Student: The target is a glutathione S-transferase domain protein from Actinomycetota: MTIYHIASRTDWTDALTTGAYHVSTRGRTVEQEGFIHASTAPQVAGVANAYYADAEDLVLLVIDPERLTAPLRYDAVPGADEPFPHIYGPLNADAVTGTAELRRDADGRYVFEG

The starting design is a 68-residue minibinder: MVDFEKLTDEEILALARKYGASPDLVYAVKRYRKQGMPAEEAERELREYAERYGPSGRRFVEALFRRR

A model of the two together, with the target as the first chain:
């Protein structure tokens, strides 16, 4: 199933030149965190609003998990209804099949329908 | 200073940015608050979970409950 990563456009642009994306979250690398945080389609808006509400210039990376070179696990998160996908290593750029825009509604909240 | 129960979403995010807290921790905090979990119980659960994320996680949780 397709998974998603919320990225800064700058970090994604840099990854296209090197072939690998190393950012787990705002200001933390995969080496520091141990994995890259990702989301299933129903989880995207919640993460965007919970963690990225004050961010600008975001892009949603659309990831084919069958193309990942790093291990993918679905890990439980306290309080969450469903486990979250975590990528245990750098994200190879050729696993990203496309990008999408994270739109804000009239109230400024991020929305995503998949 | 604000009680855990009265923290706004904006205040939680600001603390998360200040200490470099993981999205997983931020998500857990917001879910526990939405569920109405008592602050003492939430602190205990979040401190245990935050150990997975080292000092940044610990400091974030300490800041959330500082006014106990």
């Amino acid at each position: 199933m397709t998974i998603y990563h919320i990225a800064s456009r700058t970090d994604w642009t840099d990854a296209l030149t090197t072939g690998a994306y190393h950012v787990s979250t705002r200001g933390r690398t995969v080496e520091q965190e141990g994995f890259i945080h990702a989301s299933t389609a129903p989880q995207v808006a919640g993460v965007a609003n919970a963690y990225y509400a004050d961010a600008e210039d975001l892009v949603l990376l659309v990831i084919d998990p069958e193309r990942l070179t790093a291990p993918l696990r679905y890990d439980a998160v306290p309080g969450a209804d469903e486990p979250f996908p975590h990528i245990y290593g750098p994200l190879n750029a050729d696993a990203v099949t496309g990008t999408a825009e994270l739109r804000r509604d009239a109230d400024g909240r991020y929305v995503f329908e998949g | 200073m604000v009680d855990f129960e009265k923290l706004t979403d904006e205040e939680i995010l600001a603390l998360a940015r200040k200490y470099g807290a993981s999205p997983d921790l931020v998500y857990a905090v917001k879910r526990y608050r939405k569920q109405g979990m008592p602050a003492e119980e939430a602190e205990r659960e979040l401190r245990e979970y935050a150990e997975r994320y080292g000092p940044s996680g610990r400091r974030f949780v300490e800041a959330l409950f500082r006014r106990r």

What is the site like?

Tutor: On the target, helices supply Glu33, Val47, Ala50 and Tyr51, and strands supply Phe84 and His86. Loops add Thr25, Arg26, Arg28, Phe35, His37, Asp54 and the stretch from Ala76 to Asp81. The starting binder has no reliable placement on the target. All structures and binding effects here are predicted, not measured. Each step is compared with the parent, meaning the best design so far.

Student: Would serine in place of Asp24 make the binder better?

Tutor: Probably not; it looks worse. The mutation removes a negative charge from the binder's second helix, but neither version has a dependable pose to explain the loss. The parent stays.

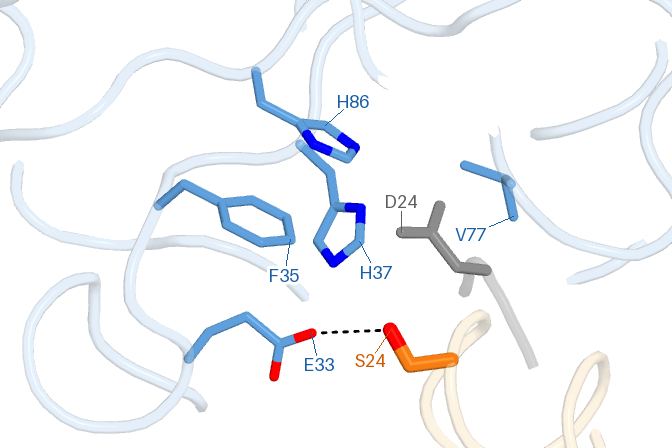
Serine in place of Asp24, with the old side chain gray, the new one orange, and target residues including His37, Val77 and His86 blue. Throughout, dashed lines are the polar contacts of just the one model drawn; the text goes by what most predictions agree on, which may be fewer bonds.

Student: Would histidine in place of Ser22, with tryptophan in place of Asp24, be a step backward?

Tutor: Yes, predicted binding worsens. Both mutations put rings where small polar side chains sit, one in a loop and one in the second helix. The placement remains uncertain and the blame cannot be divided. Neither is kept.

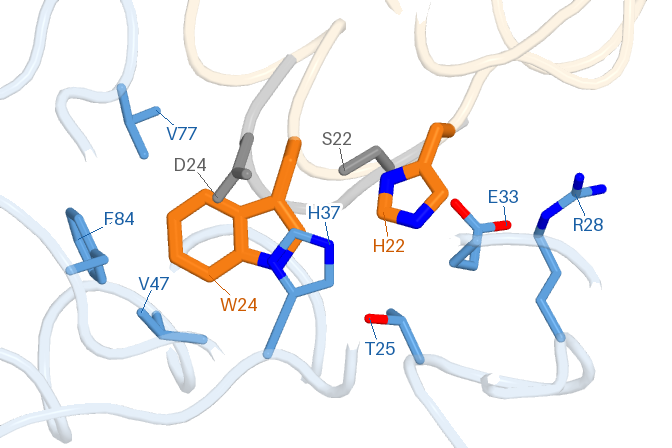
Histidine in place of Ser22 and tryptophan in place of Asp24, with target Thr25, Glu33, His37 and Val77.

Student: Does glutamine in place of Arg17 hurt or help binding?

Tutor: Neither, by the prediction. Removing this positive charge from the first helix leaves the binder without a settled pose, and arginine stays.

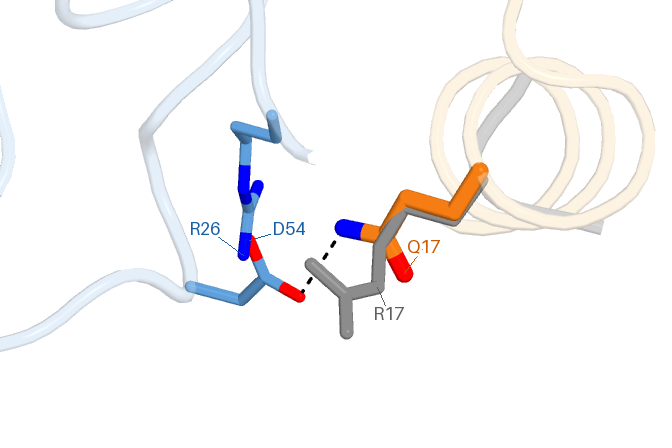
Glutamine in place of Arg17, with target Arg26 and Asp54.

Student: How does the variant with histidine in place of Tyr27 compare with the parent in affinity?

Tutor: It is predicted to fall short. Histidine gives the second helix a smaller, more polar ring, though there are no trustworthy contacts to show why that matters. Tyrosine stays.

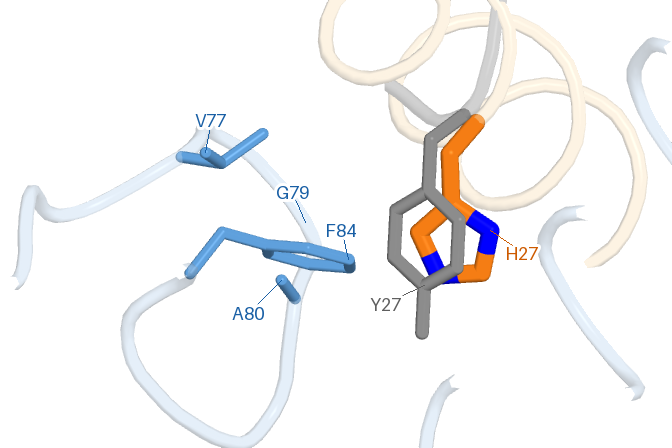
Histidine in place of Tyr27, with target Val77, Ala80 and Phe84.

Student: Would leucine in place of Pro23 make the binder better?

Tutor: Probably, yes. The model now has a definite pose, with Leu23 in the second helix resting against target Thr25, His37, Val47 and Tyr51. Leucine reaches farther than proline and plausibly anchors the helix by burying its nonpolar side chain there. This variant becomes the parent.

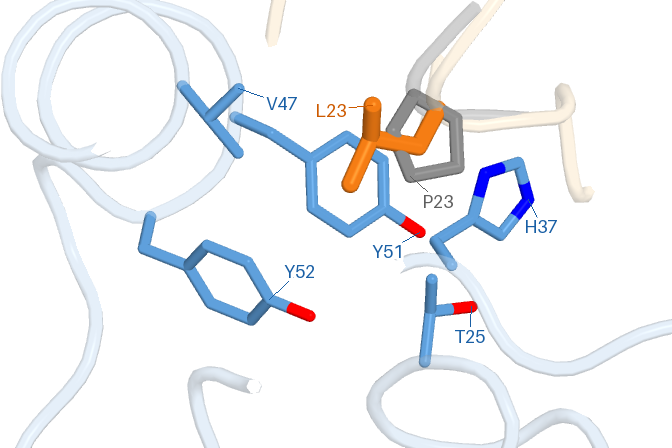
Leucine in place of Pro23, with target Thr25, His37, Val47 and Tyr51.

Student: On this new parent, would serine in place of Asp24 be a step backward?

Tutor: No, the prediction is more like standing still. Asp24 hydrogen-bonds to target His37 and His86 and lies against His37 and Val77, whereas serine only grazes all three. The contacts do not explain why losing those bonds costs so little. Aspartate stays.

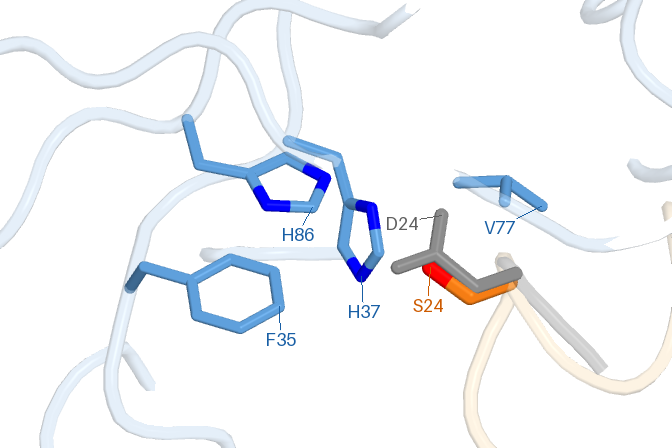
Serine in place of Asp24, with target Phe35, His37, Val77 and His86.

Student: Say whether tyrosine in place of Phe4, with histidine in place of Arg17, hurts or helps.

Tutor: It helps greatly in the prediction. Arg17 forms a salt bridge with target Asp54 but sits near the like charge of target Arg26. His17 hydrogen-bonds to both and leans on target Tyr51. A mostly neutral ring that can donate and accept hydrogen bonds seems well suited to these opposite charges. Loop position 4 has no lasting target contact either way, so histidine is the likelier cause, but this step does not isolate it. Both mutations carry forward.

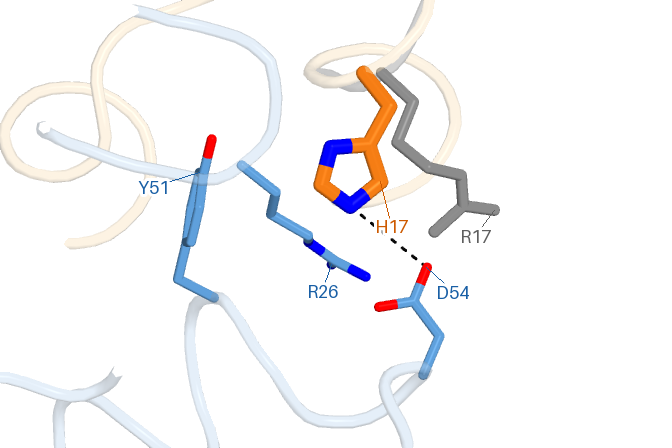
Histidine in place of Arg17, with target Arg26, Tyr51 and Asp54.

Student: How does alanine in place of Tyr27 compare with the parent?

Tutor: Its predicted affinity falls far short. Tyr27 lies against target Ala80 and Phe84, and with alanine the binder loses its defined pose. Together with the histidine result, this suggests that the patch needs a large, fairly nonpolar ring. The parent stays.

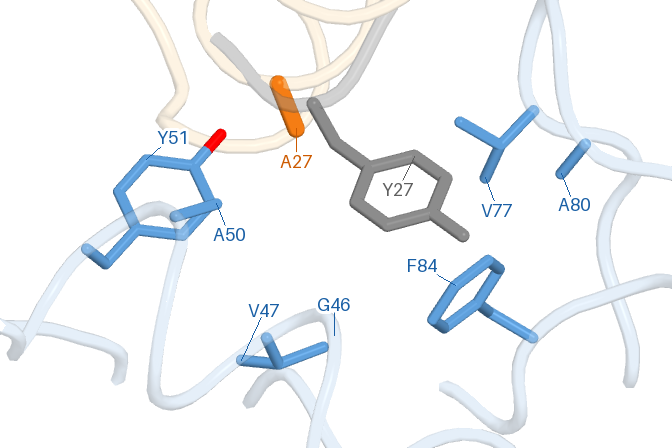
Alanine in place of Tyr27, with target Val47, Ala80 and Phe84.

Student: Would phenylalanine in place of Ser22, with histidine in place of Gln35, improve the binder?

Tutor: Probably not; it looks far worse. Ser22 hydrogen-bonds to target Glu33, while phenylalanine presses against target Thr25, Glu33 and Phe35. In the second helix, His35 loses glutamine's faint touch on target Gly79. Binder Asp24 also stops packing against target His37, although binder His17 and Leu23 gain packing with target Arg26 and Tyr52, respectively. Covering a carboxylate while removing its partner may be costly, but either mutation could contribute. Both are dropped.

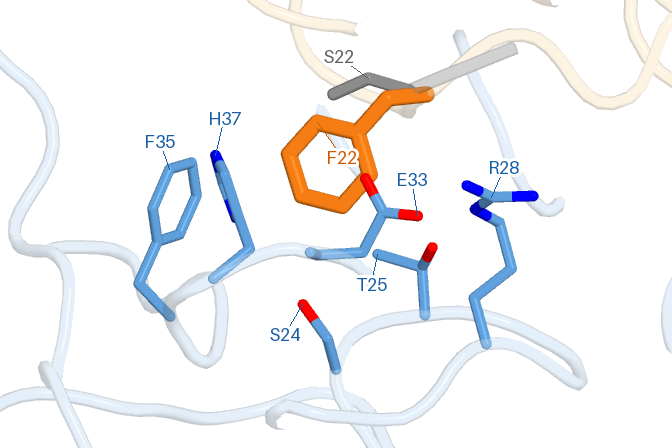
Phenylalanine in place of Ser22, with target Thr25, Glu33 and Phe35.

Student: Would lysine in place of Leu23 be a step backward?

Tutor: Yes, modelled binding worsens. Lysine meets the same target residues, Thr25, His37, Val47 and Tyr51, so the likely cost is putting a charge into a largely nonpolar spot. Leucine stays.

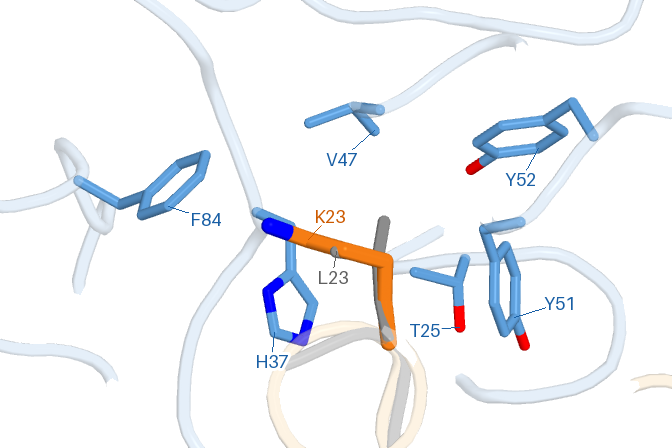
Lysine in place of Leu23, with target Thr25, His37, Val47 and Tyr51.

Student: Does glutamate in place of Asp24, with arginine in place of Tyr32, hurt or help?

Tutor: It hurts predicted binding badly. In the parent, Asp24 bonds to target His37 and His86, and Tyr32, farther along the second helix, covers target Pro78 and Gly79. The variant cannot be placed reliably. Glutamate may be too long, or arginine a poor substitute for the ring; the pair does not tell us which. Neither is kept.

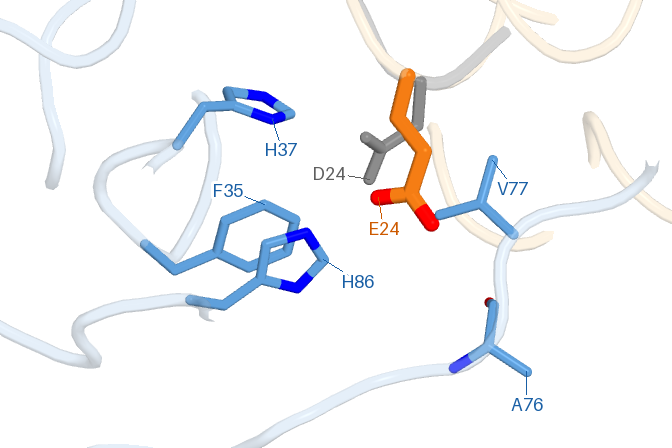
Glutamate in place of Asp24, with the variant laid onto the parent's pose beside target His37, Val77 and His86.

Student: How does tyrosine in place of Asp24 compare with the parent?

Tutor: It falls far short in computed affinity. Aspartate's hydrogen bonds to the two target histidines give way to an uncertain pose, perhaps because the large ring has no room there. The parent stays.

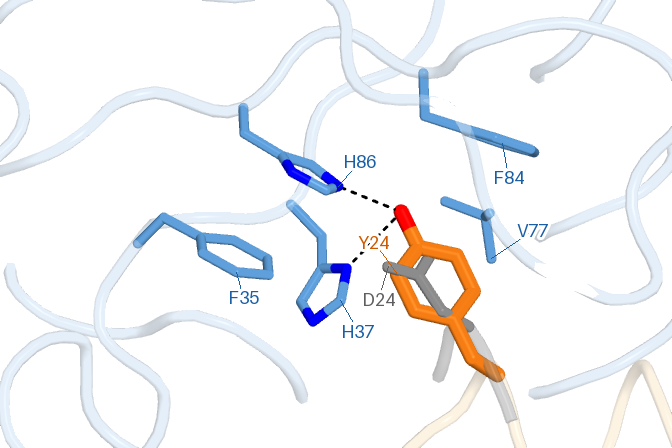
Tyrosine in place of Asp24, with target His37, Val77, Phe84 and His86.

Student: Would threonine in place of Asp24 make the binder better?

Tutor: Probably not; it looks worse. Threonine keeps contact with target Val77 but loses both bonds to the histidines. Serine loses them too without a clear penalty once Leu23 is present, so threonine's branched shape, less comfortable in a helix, may matter. Those two steps also have different parents. Aspartate stays.

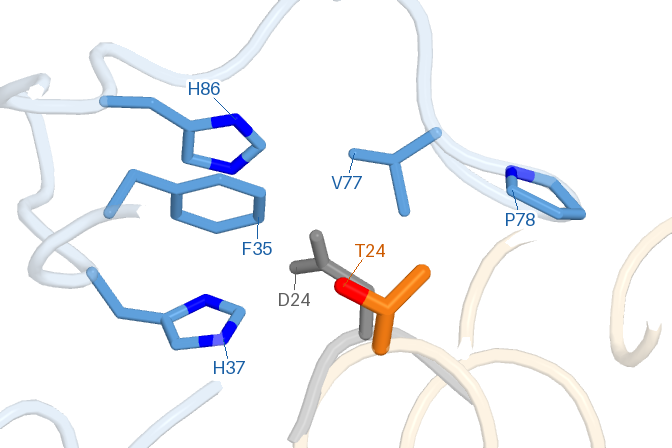
Threonine in place of Asp24, with target His37, Val77 and His86.

Student: Would methionine in place of Tyr49 set the binder back?

Tutor: Yes, predicted binding worsens sharply. Both side chains reach target Pro78 from the third helix, but with methionine, binder Ala28 and Tyr32 lose that proline and Asp24 loses its bond to target His86. Binder His17 gains packing against target Arg26, evidently too little to compensate. Tyrosine may brace the second helix against the target, and it stays.

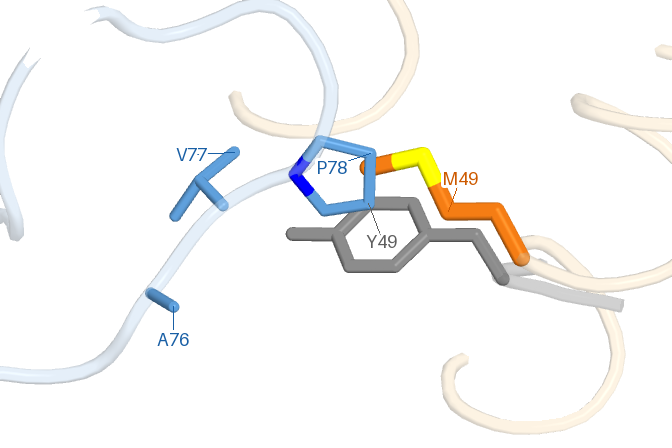
Methionine in place of Tyr49, with target Ala76, Val77 and Pro78.

Student: Say whether valine in place of Ala21, with phenylalanine in place of Tyr49, hurts or helps.

Tutor: It hurts a great deal in the prediction. In the binder's loop, Ala21 brushes target Tyr51, and valine adds only a light touch on target Arg28. Phe49 still meets target Pro78, but binder Asp24 now lies near the like charge of target Glu33. The added bulk or the missing hydroxyl might shift the binder unfavorably. Both mutations are dropped.

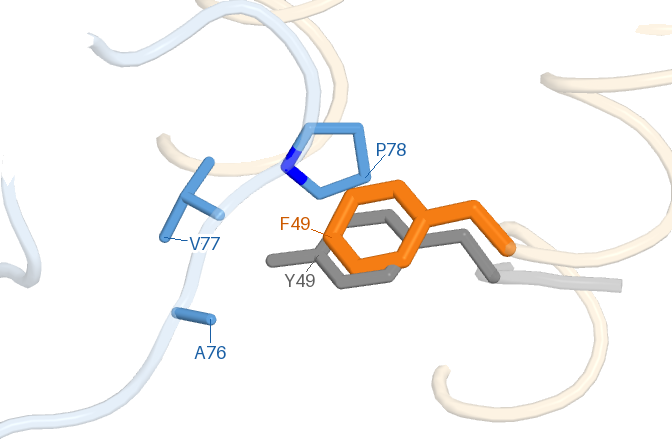
Phenylalanine in place of Tyr49, with target Ala76, Val77 and Pro78.

Student: How does phenylalanine in place of Lys30 compare with the parent?

Tutor: Its expected affinity is far lower. Lys30, in the second helix, rests on target Ala50 and hydrogen-bonds to its backbone. Phenylalanine keeps the packing but cannot donate that bond, which suggests that lysine's polar tip matters. Lysine stays.

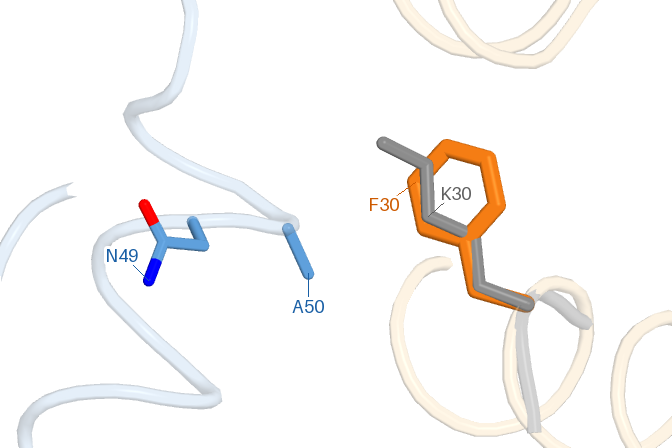
Phenylalanine in place of Lys30, with target Asn49 and Ala50.

Student: Would phenylalanine in place of Gln35 make the binder better?

Tutor: Probably not; it looks unchanged. The ring sits against target Gly79, which glutamine only skims, but a glycine may offer too little surface to reward it. Glutamine stays.

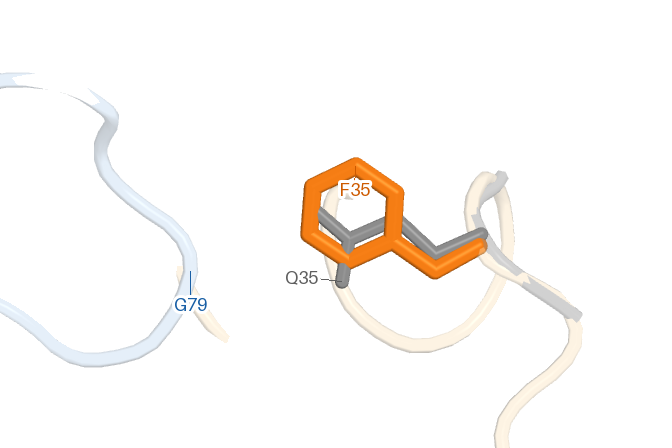
Phenylalanine in place of Gln35, with target Gly79.

Student: Would lysine in place of Met37 be a step backward?

Tutor: No, a predicted step forward. Neither side chain in this binder loop makes lasting contact with the target, although binder Tyr27 gains contact with target Gly46. The effect may be indirect, and the contacts do not establish its cause. This variant becomes the parent.

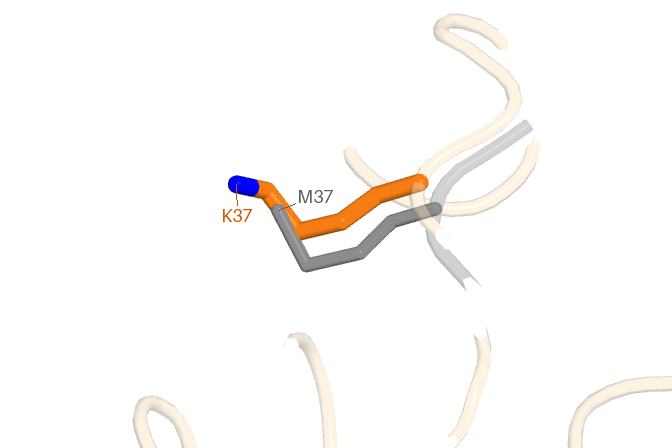
Lysine in place of Met37, with no target residue close enough to be drawn.

Student: Does tyrosine in place of Leu23 hurt or help?

Tutor: It hurts predicted binding severely. Tyrosine keeps leucine's partners and adds target Tyr52, while binder Ser22 gains a hydrogen bond to target His37. However, binder His17 loses its bond to target Asp54, and binder Tyr27 comes away from target Val47. The larger ring seems to win local contact by displacing other anchors. Leucine stays.

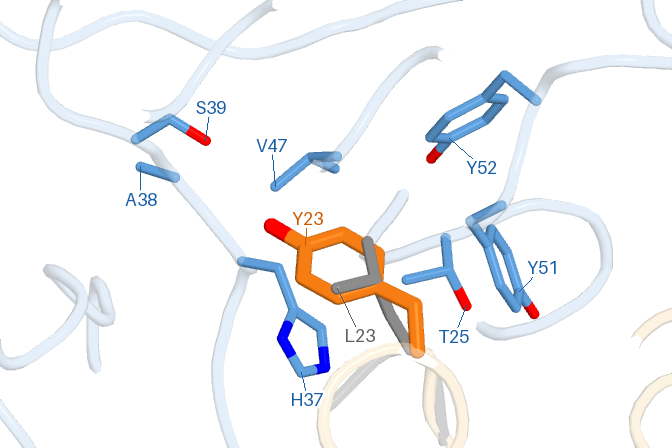
Tyrosine in place of Leu23, with target Thr25, His37, Val47, Tyr51 and Tyr52.

Student: Which design is best overall?

Tutor: The one carrying Tyr4, His17, Leu23 and Lys37, which has a confidently modelled interface and is predicted to bind far better than the start: MVDYEKLTDEEILALAHKYGASLDLVYAVKRYRKQGKPAEEAERELREYAERYGPSGRRFVEALFRRR

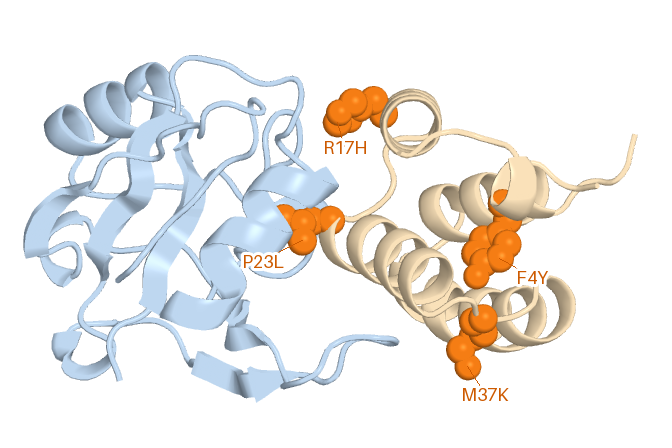
The whole final complex, with the target pale blue, the binder pale orange, and side chains that differ from the start as orange spheres.

Student: What does this target want from a binder?

Tutor: The predictions favor an interface built on the second helix, with nonpolar anchors flanked by hydrogen bonds. Position 23 suits a medium nonpolar side chain such as leucine against target Val47 and Tyr51, and position 27 a large ring such as tyrosine against target Ala80 and Phe84. Binder Tyr32 and Tyr49 cover target Pro78.

Around these, they favor histidine at 17 between target Arg26 and Asp54, and serine at 22 for target Glu33, though both preferences rest on paired mutations. Position 24 suits a short side chain beside target His37 and His86, with aspartate making the bonds and serine tolerated in one parent. Lysine at 30 reaches the backbone of target Ala50, and lysine at 37 is favored without steady contact. Binder Arg31 forms a modelled salt bridge with target Asp81, though no step tests it.

The predictions disfavor lysine or a large ring at 23, tyrosine or threonine at 24, a smaller side chain at 27, a nonpolar ring at 30, and methionine at 49. They also warn against adding contact in one place at the expense of hydrogen bonds and packing elsewhere.